Client: What is the target?

Consultant: An OmpA-like domain-containing protein from Bacteroidales, possibly just one domain of it.

Client: Here is its sequence: MLPAIYFAFDSDVVDTQKYATELNTIVSALKEFGDTDVTITGYTDHKGSNAYNDKLSVRRAEAVKNYLIGEGISASRLSVLGAGEDPKTEGEEALTIKARRVEVAK

And my 79-residue starting minibinder: MTYEEALDEAAEILRESEDKEEAKKELLEKYEDFLKEVFKKEKKRFVENHGHEMDEEEKEKYWRSSKVDFIVQALDKAQ

This is the structural model for those sequences.
């Protein structure tokens, strides 16, 4: 399972210092399995509107994709999905960093 | 001080604490002014992104969640 990358409130900026280990794990796995295509899925917390969060989730996924391309991963292997508000977090956690993430999976 | 520096300090307080619930309360008091400045930036960003200010219900809800957000991250960092 690849680690998730998390985001500050209302941000699509990848914090490469805070998540250096996680990002390196993702890059290394993708290079080791060089024929595998992956989907990069973005999520938001439950603050603000669905329309805004749909767009923010796409921007988060795109930011991670651009980082991976910069690390030498072929763009043709990387699909982006913005899932909007995270359906798996509930209650007050749905308003926190736990919901503000990008996942990379087959 | 940066948000990450505040989290580092808070995590250390949590690691040293024998009573996590009391430590959370003390952290919210200790970092209240810092978190108010963070929330001020969140309100400004909300206006930029949504074209209007938070209403009173949103301010109360999102201020509470901003405090929970800090504690959740500090707890995670303390592990």

Where is the site?

Consultant: The binder's second helix meets the target's loop residues F9 and D10 and helical Y52. Its third covers target K47 and the stretch from E92 to R100, while its first reaches target K18. Every structure and outcome here is predicted; no binding has been measured.

Client: The first trial mutates the binder with R45Q and K61Y. How does it rank against the start?

Consultant: Below it in predicted binding. R45, in helix 2, hydrogen-bonds to the target's D10 backbone, and K61, in helix 3, rests on target L95. The variant has no reliable pose, and either mutation could be responsible.

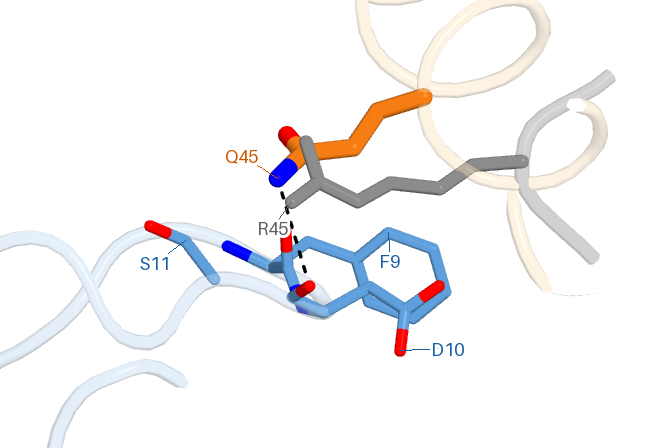
R45Q near target F9, D10 and S11, with the old side chain gray, the new one orange and target residues blue. In every panel, a dashed line is a polar contact in that particular model; the text goes by what most predictions agree on, which may be fewer bonds.

Client: Does H50I strengthen or weaken binding?

Consultant: It is predicted to weaken it. H50, in helix 2, lies against target Y52; with isoleucine, the binder's placement becomes uncertain. A flat, polar ring may suit that tyrosine better than a branched hydrocarbon.

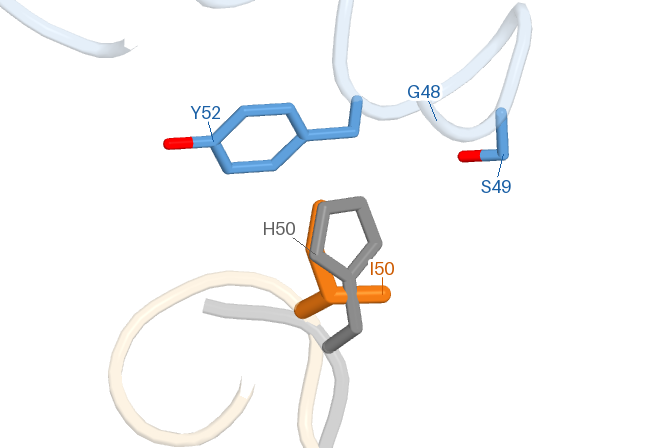
H50I near target G48, S49 and Y52.

Client: I only have budget for improvements. Does N49E qualify?

Consultant: No, predicted binding falls. N49, in helix 2, hydrogen-bonds to target D10 and Y52. Glutamate gives no dependable pose, plausibly because it cannot donate hydrogen bonds and puts negative charge beside an aspartate.

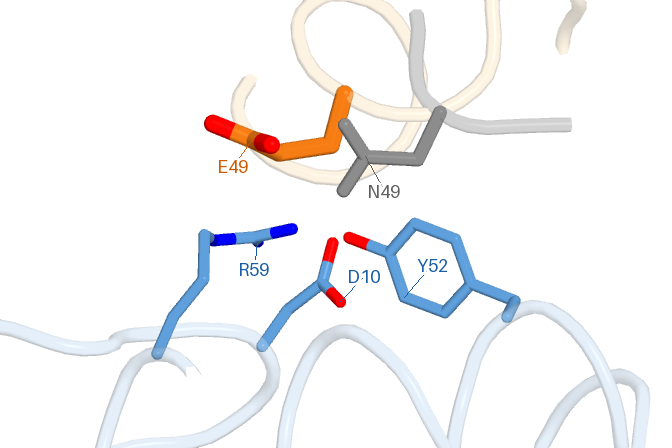
N49E near target D10, Y52 and R59.

Client: Briefly, N49L and binding?

Consultant: Predicted to impair it, with no clear docking. Leucine is close to asparagine in size but cannot hydrogen-bond to target D10 or Y52, suggesting that filling the space is not enough.

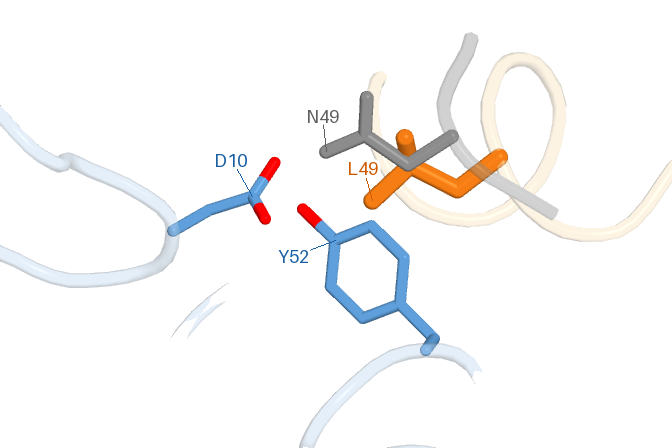
N49L near target D10 and Y52.

Client: How do H50N and R64M together change binding?

Consultant: They erode predicted binding. The ring against target Y52 goes, as does the salt bridge from helix 3's R64 to target E92. The pose becomes uncertain, and I cannot separate the two effects.

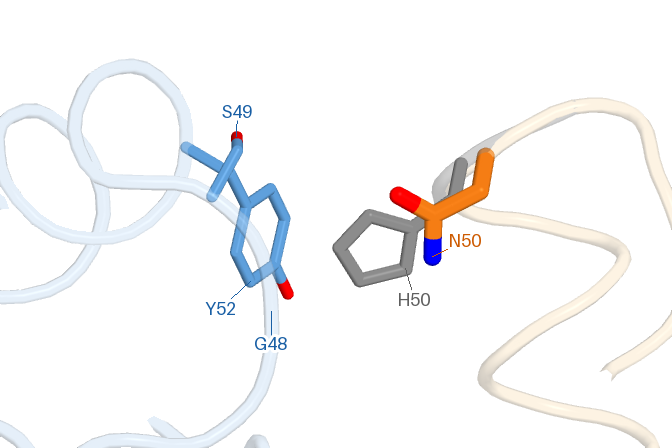
H50N, laid onto the earlier design's pose, near target G48, S49 and Y52.

Client: Where does E4W rank?

Consultant: Below the start, by prediction. E4, in helix 1, forms a salt bridge with target K18. Tryptophan yields no trustworthy pose, perhaps because it trades that charge pairing for bulk.

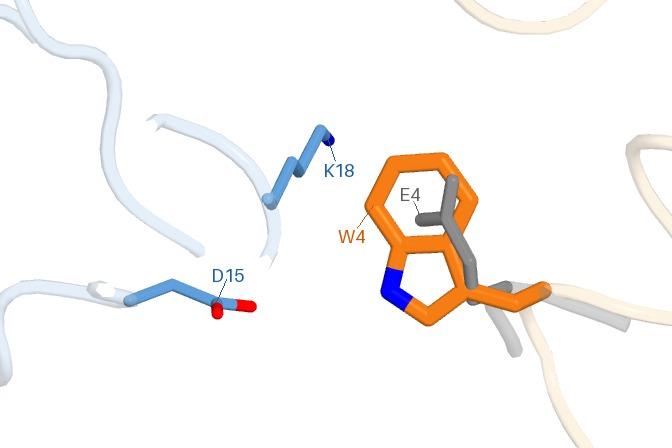
E4W near target D15 and K18.

Client: Is Y62L expected to strengthen or weaken binding?

Consultant: Strengthen it, making this the best design so far. In helix 3, Y62 touches target K47 and hydrogen-bonds to the target's G48 backbone; leucine instead packs against target F9. Binder F46 also reaches F9 and binder K61 meets K47, although binder N49 stops packing against Y52. Burying the phenylalanine among nonpolar side chains probably outweighs the lost contacts.

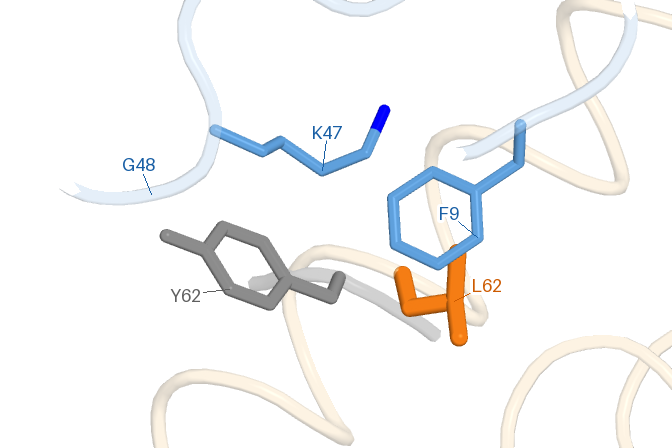
Y62L near target F9, K47 and G48.

Client: With Y62L carried forward, does N49K earn a place in my budget?

Consultant: No, predicted binding drops sharply. N49 now hydrogen-bonds to both the side chain and backbone of target D10, whereas lysine leaves the pose unresolved. Its charge complements aspartate, but it is probably too long to reproduce that geometry.

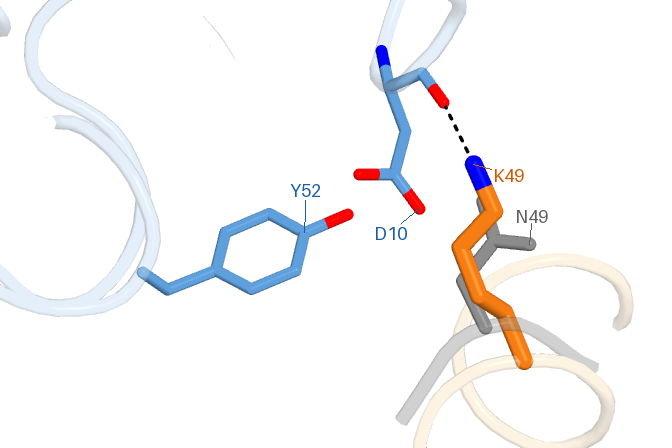
N49K near target D10 and Y52.

Client: In brief, N49H with R64Y?

Consultant: The pair impairs predicted binding. H49 keeps the contacts with target D10, and Y64 replaces the salt bridge to target E92 with a hydrogen bond and packing. Binder R45 loses its hydrogen bond to the target's F9 backbone, and binder K61 leaves K47. Either mutation could contribute.

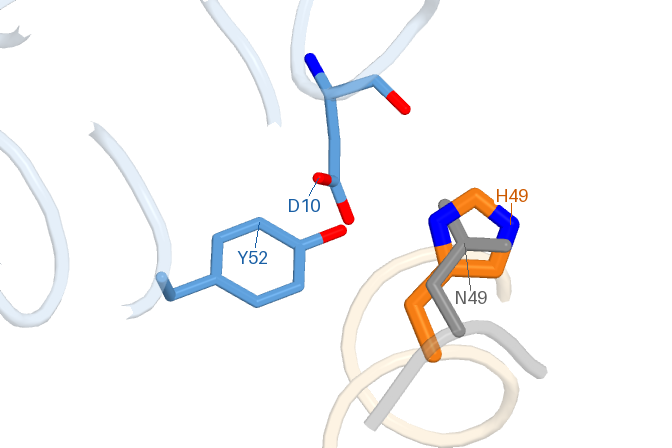
N49H near target D10 and Y52.

Client: What do D69Q and V72Q do to binding?

Consultant: They erode it heavily in the prediction, leaving no credible pose. In helix 3, D69 touches target T96, hydrogen-bonds to the I97 backbone and pairs with R100, while V72 lies against target K98. The glutamines remove a charge and a small nonpolar contact together, so the cause is ambiguous.

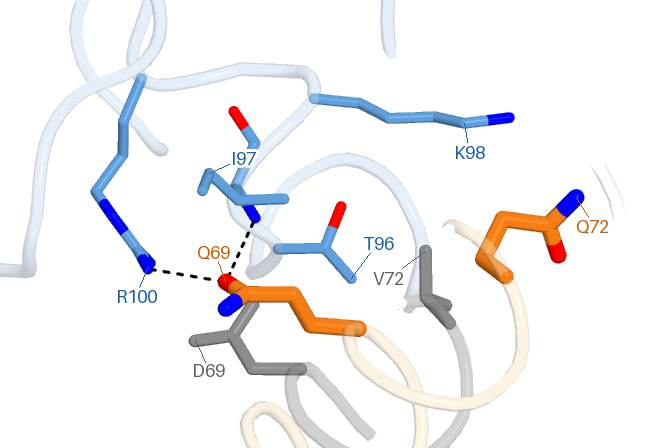
D69Q and V72Q near target T96, I97, K98 and R100.

Client: How does N49H alone rank against the best design so far?

Consultant: Below it in predicted binding. Histidine hydrogen-bonds to target D10 and Y52 but loses D10's backbone bond and packing. Binder F46, H50 and K61 also lose contacts with target F9, D10 and K47, respectively. The larger ring seems to unsettle its neighbors.

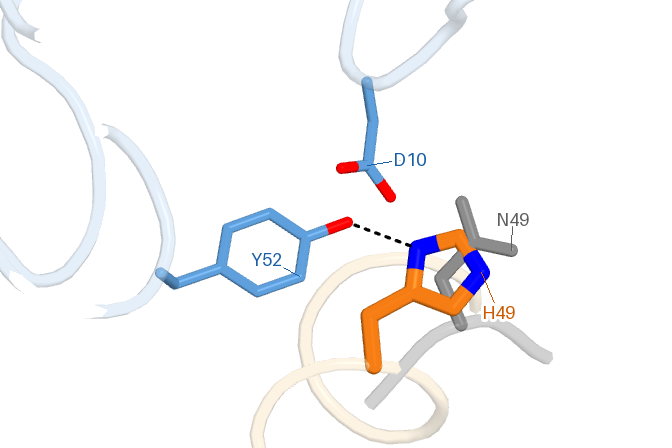
N49H near target D10 and Y52.

Client: Do E4H and R45N strengthen or weaken binding?

Consultant: They are predicted to weaken it greatly, with no settled pose. E4's salt bridge to target K18 goes, and asparagine may be too short to match R45, which bonds to the target's F9 backbone and lies along D10 and S11. Their separate shares are unknown.

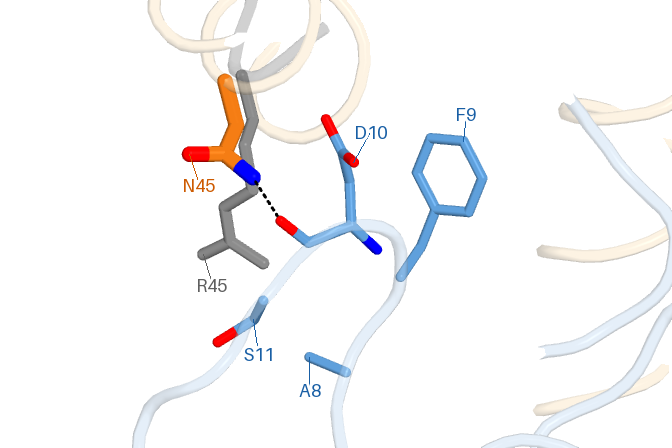
R45N near target A8, F9, D10 and S11.

Client: Does D69W qualify for the budget?

Consultant: No, expected binding falls steeply and the docking becomes uncertain. Tryptophan cannot form aspartate's salt bridge with target R100, and likely crowds the spot beside T96 and the I97 backbone.

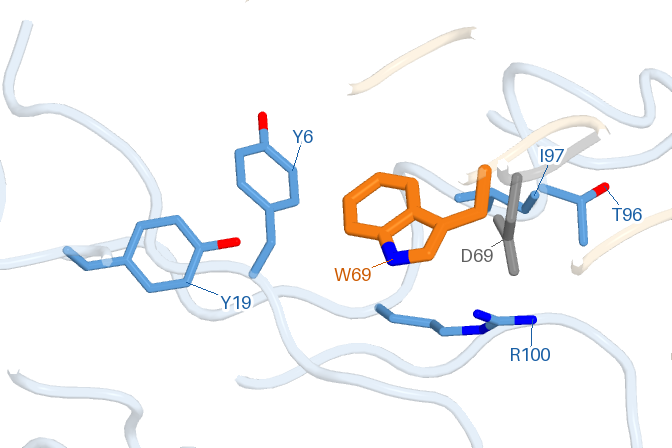
D69W near target Y6, Y19, T96, I97 and R100.

Client: Briefly, D76E?

Consultant: Essentially no predicted effect, so it is not kept. In helix 3, D76 forms a salt bridge with target K98, while the longer glutamate finds no lasting partner. Binder D69 gains packing against target I97, and binder K61 leaves target K47 and L95. That bridge appears dispensable.

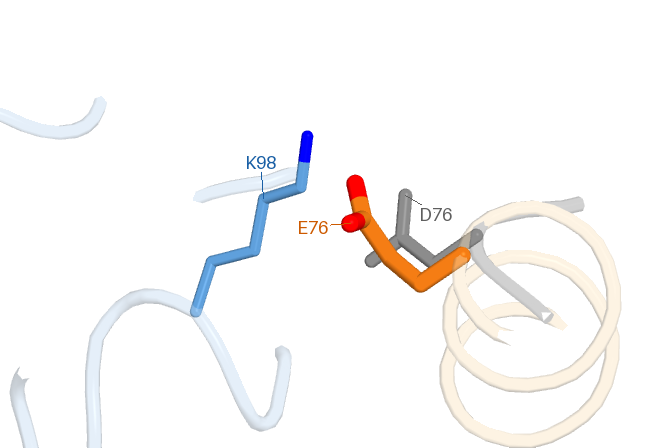
D76E near target K98.

Client: How do E32K and K41E change binding?

Consultant: They boost predicted binding greatly, and both join Y62L in the best design so far. Neither helix 2 position steadily touches the target, before or after, and the only contact gained is binder D69 against target I97. The contacts don't explain a gain this large. Redistributing charge might stabilize the binder, but that is conjecture, and neither mutation is tested alone.

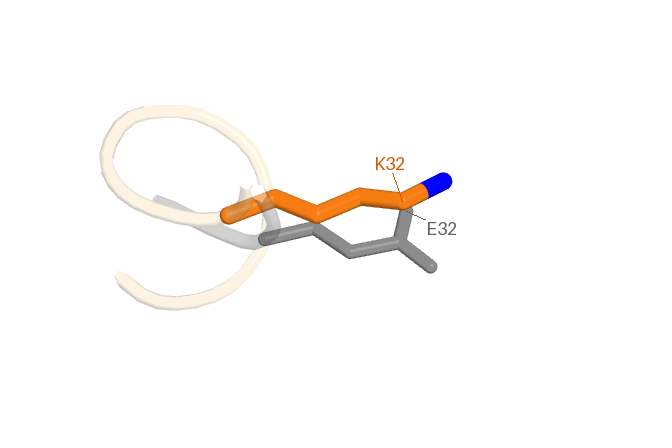
E32K, with no target residue close enough to be drawn.

Client: Where does N49L with K61W rank against that design?

Consultant: Far below it in predicted binding, with no reliable pose. Leucine again forfeits the hydrogen bonds to target D10, and tryptophan replaces a lysine that only grazes target K47. N49L is unfavorable alone in the starting design, but tryptophan's share is unclear.

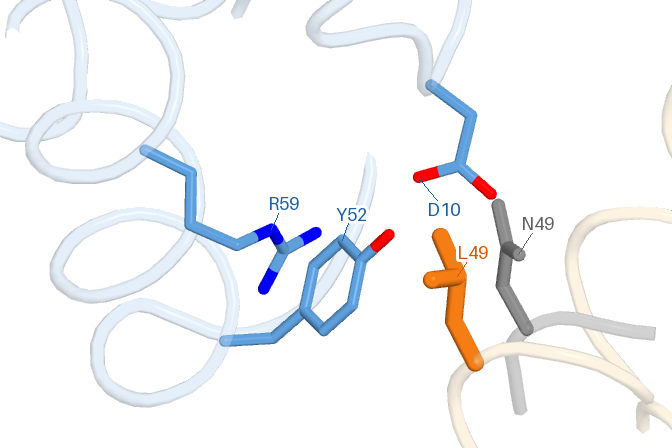
N49L near target D10, Y52 and R59.

Client: Does V68L strengthen or weaken binding?

Consultant: It is predicted to strengthen it, and joins the best design so far. V68, in helix 3, touches target T96; leucine keeps that contact and also reaches target E92. The extra carbon probably fills space along the nonpolar parts of both residues.

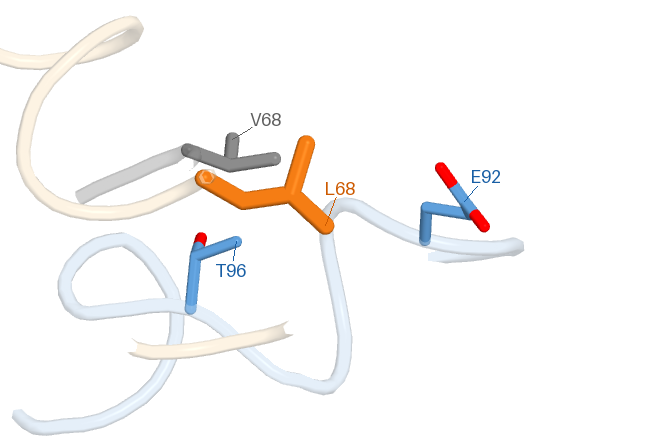
V68L near target E92 and T96.

Client: Is H50R with D76N worth my budget?

Consultant: No, modelled binding declines. R50 stays against target Y52 and forms a salt bridge with D10, but gives up histidine's hydrogen bonds to both. N76 loses the bridge to target K98, and binder N49 and M54 stop packing against target D10 and F9, respectively. Since D76E loses that bridge harmlessly, I suspect the arginine, though this trial cannot isolate it.

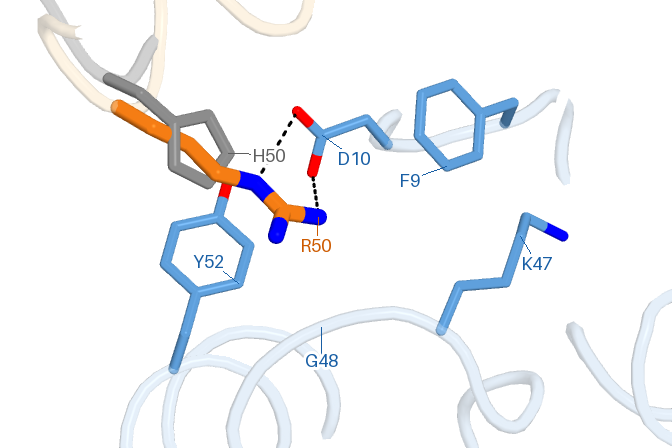
H50R near target F9, D10, K47, G48 and Y52.

Client: In short, K61A and binding?

Consultant: Predicted to impair it. K61 here packs against target K47 and L95, whereas alanine only brushes K47. Lysine's long hydrocarbon stem probably supplies useful contact surface.

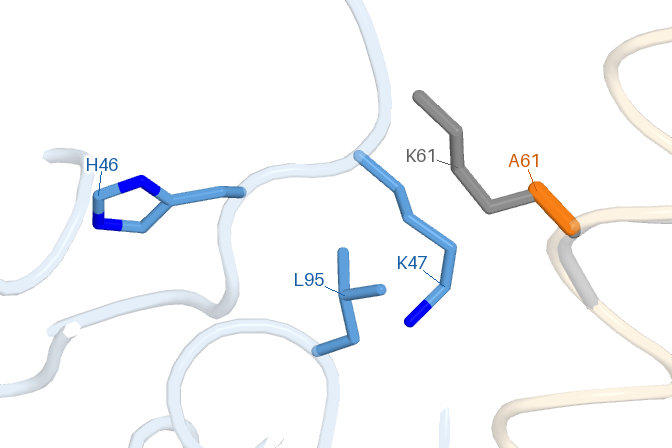
K61A near target H46, K47 and L95.

Client: Which design is best overall?

Consultant: The one carrying E32K, K41E, Y62L and V68L. It has a confidently modelled interface and far better predicted binding than the start.

Its sequence is: MTYEEALDEAAEILRESEDKEEAKKELLEKYKDFLKEVFKEEKKRFVENHGHEMDEEEKEKLWRSSKLDFIVQALDKAQ

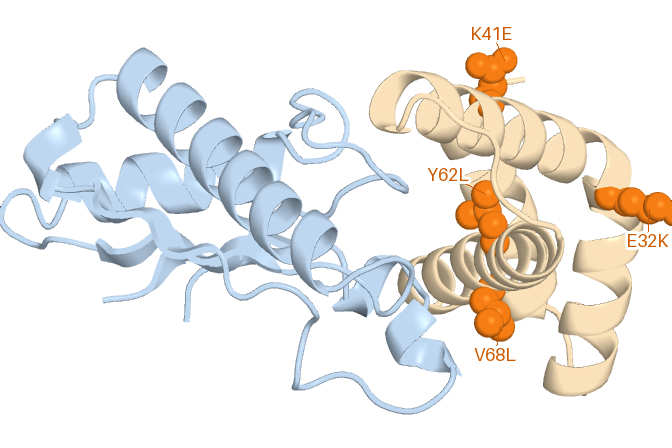
The final complex, with the target pale blue, the binder pale orange and side chains that differ from the start as orange spheres.

Client: So what does this target want from a binder?

Consultant: The predictions favor nonpolar cover for target F9, from binder L62 alongside F46 and M54. Beside it, target D10 and Y52 suit compact hydrogen-bonding side chains: asparagine at binder position 49, where every replacement tried fares worse, and histidine at 50.

Along helix 3, they favor a long side chain such as K61 against target K47 and L95, leucine at 68 against E92 and T96, and a small acid at 69 for R100 and the I97 backbone. In helix 1, glutamate at 4 suits target K18. Binder R45, R64 and V72 are reasonable to keep, though they change only in paired mutations. Keep K32 and E41 together, even though they lie away from the interface.

The predictions argue against tryptophan in place of the acids at 4 and 69, trimming 61 to alanine, and adding charge, bulk or a purely nonpolar side chain at 49.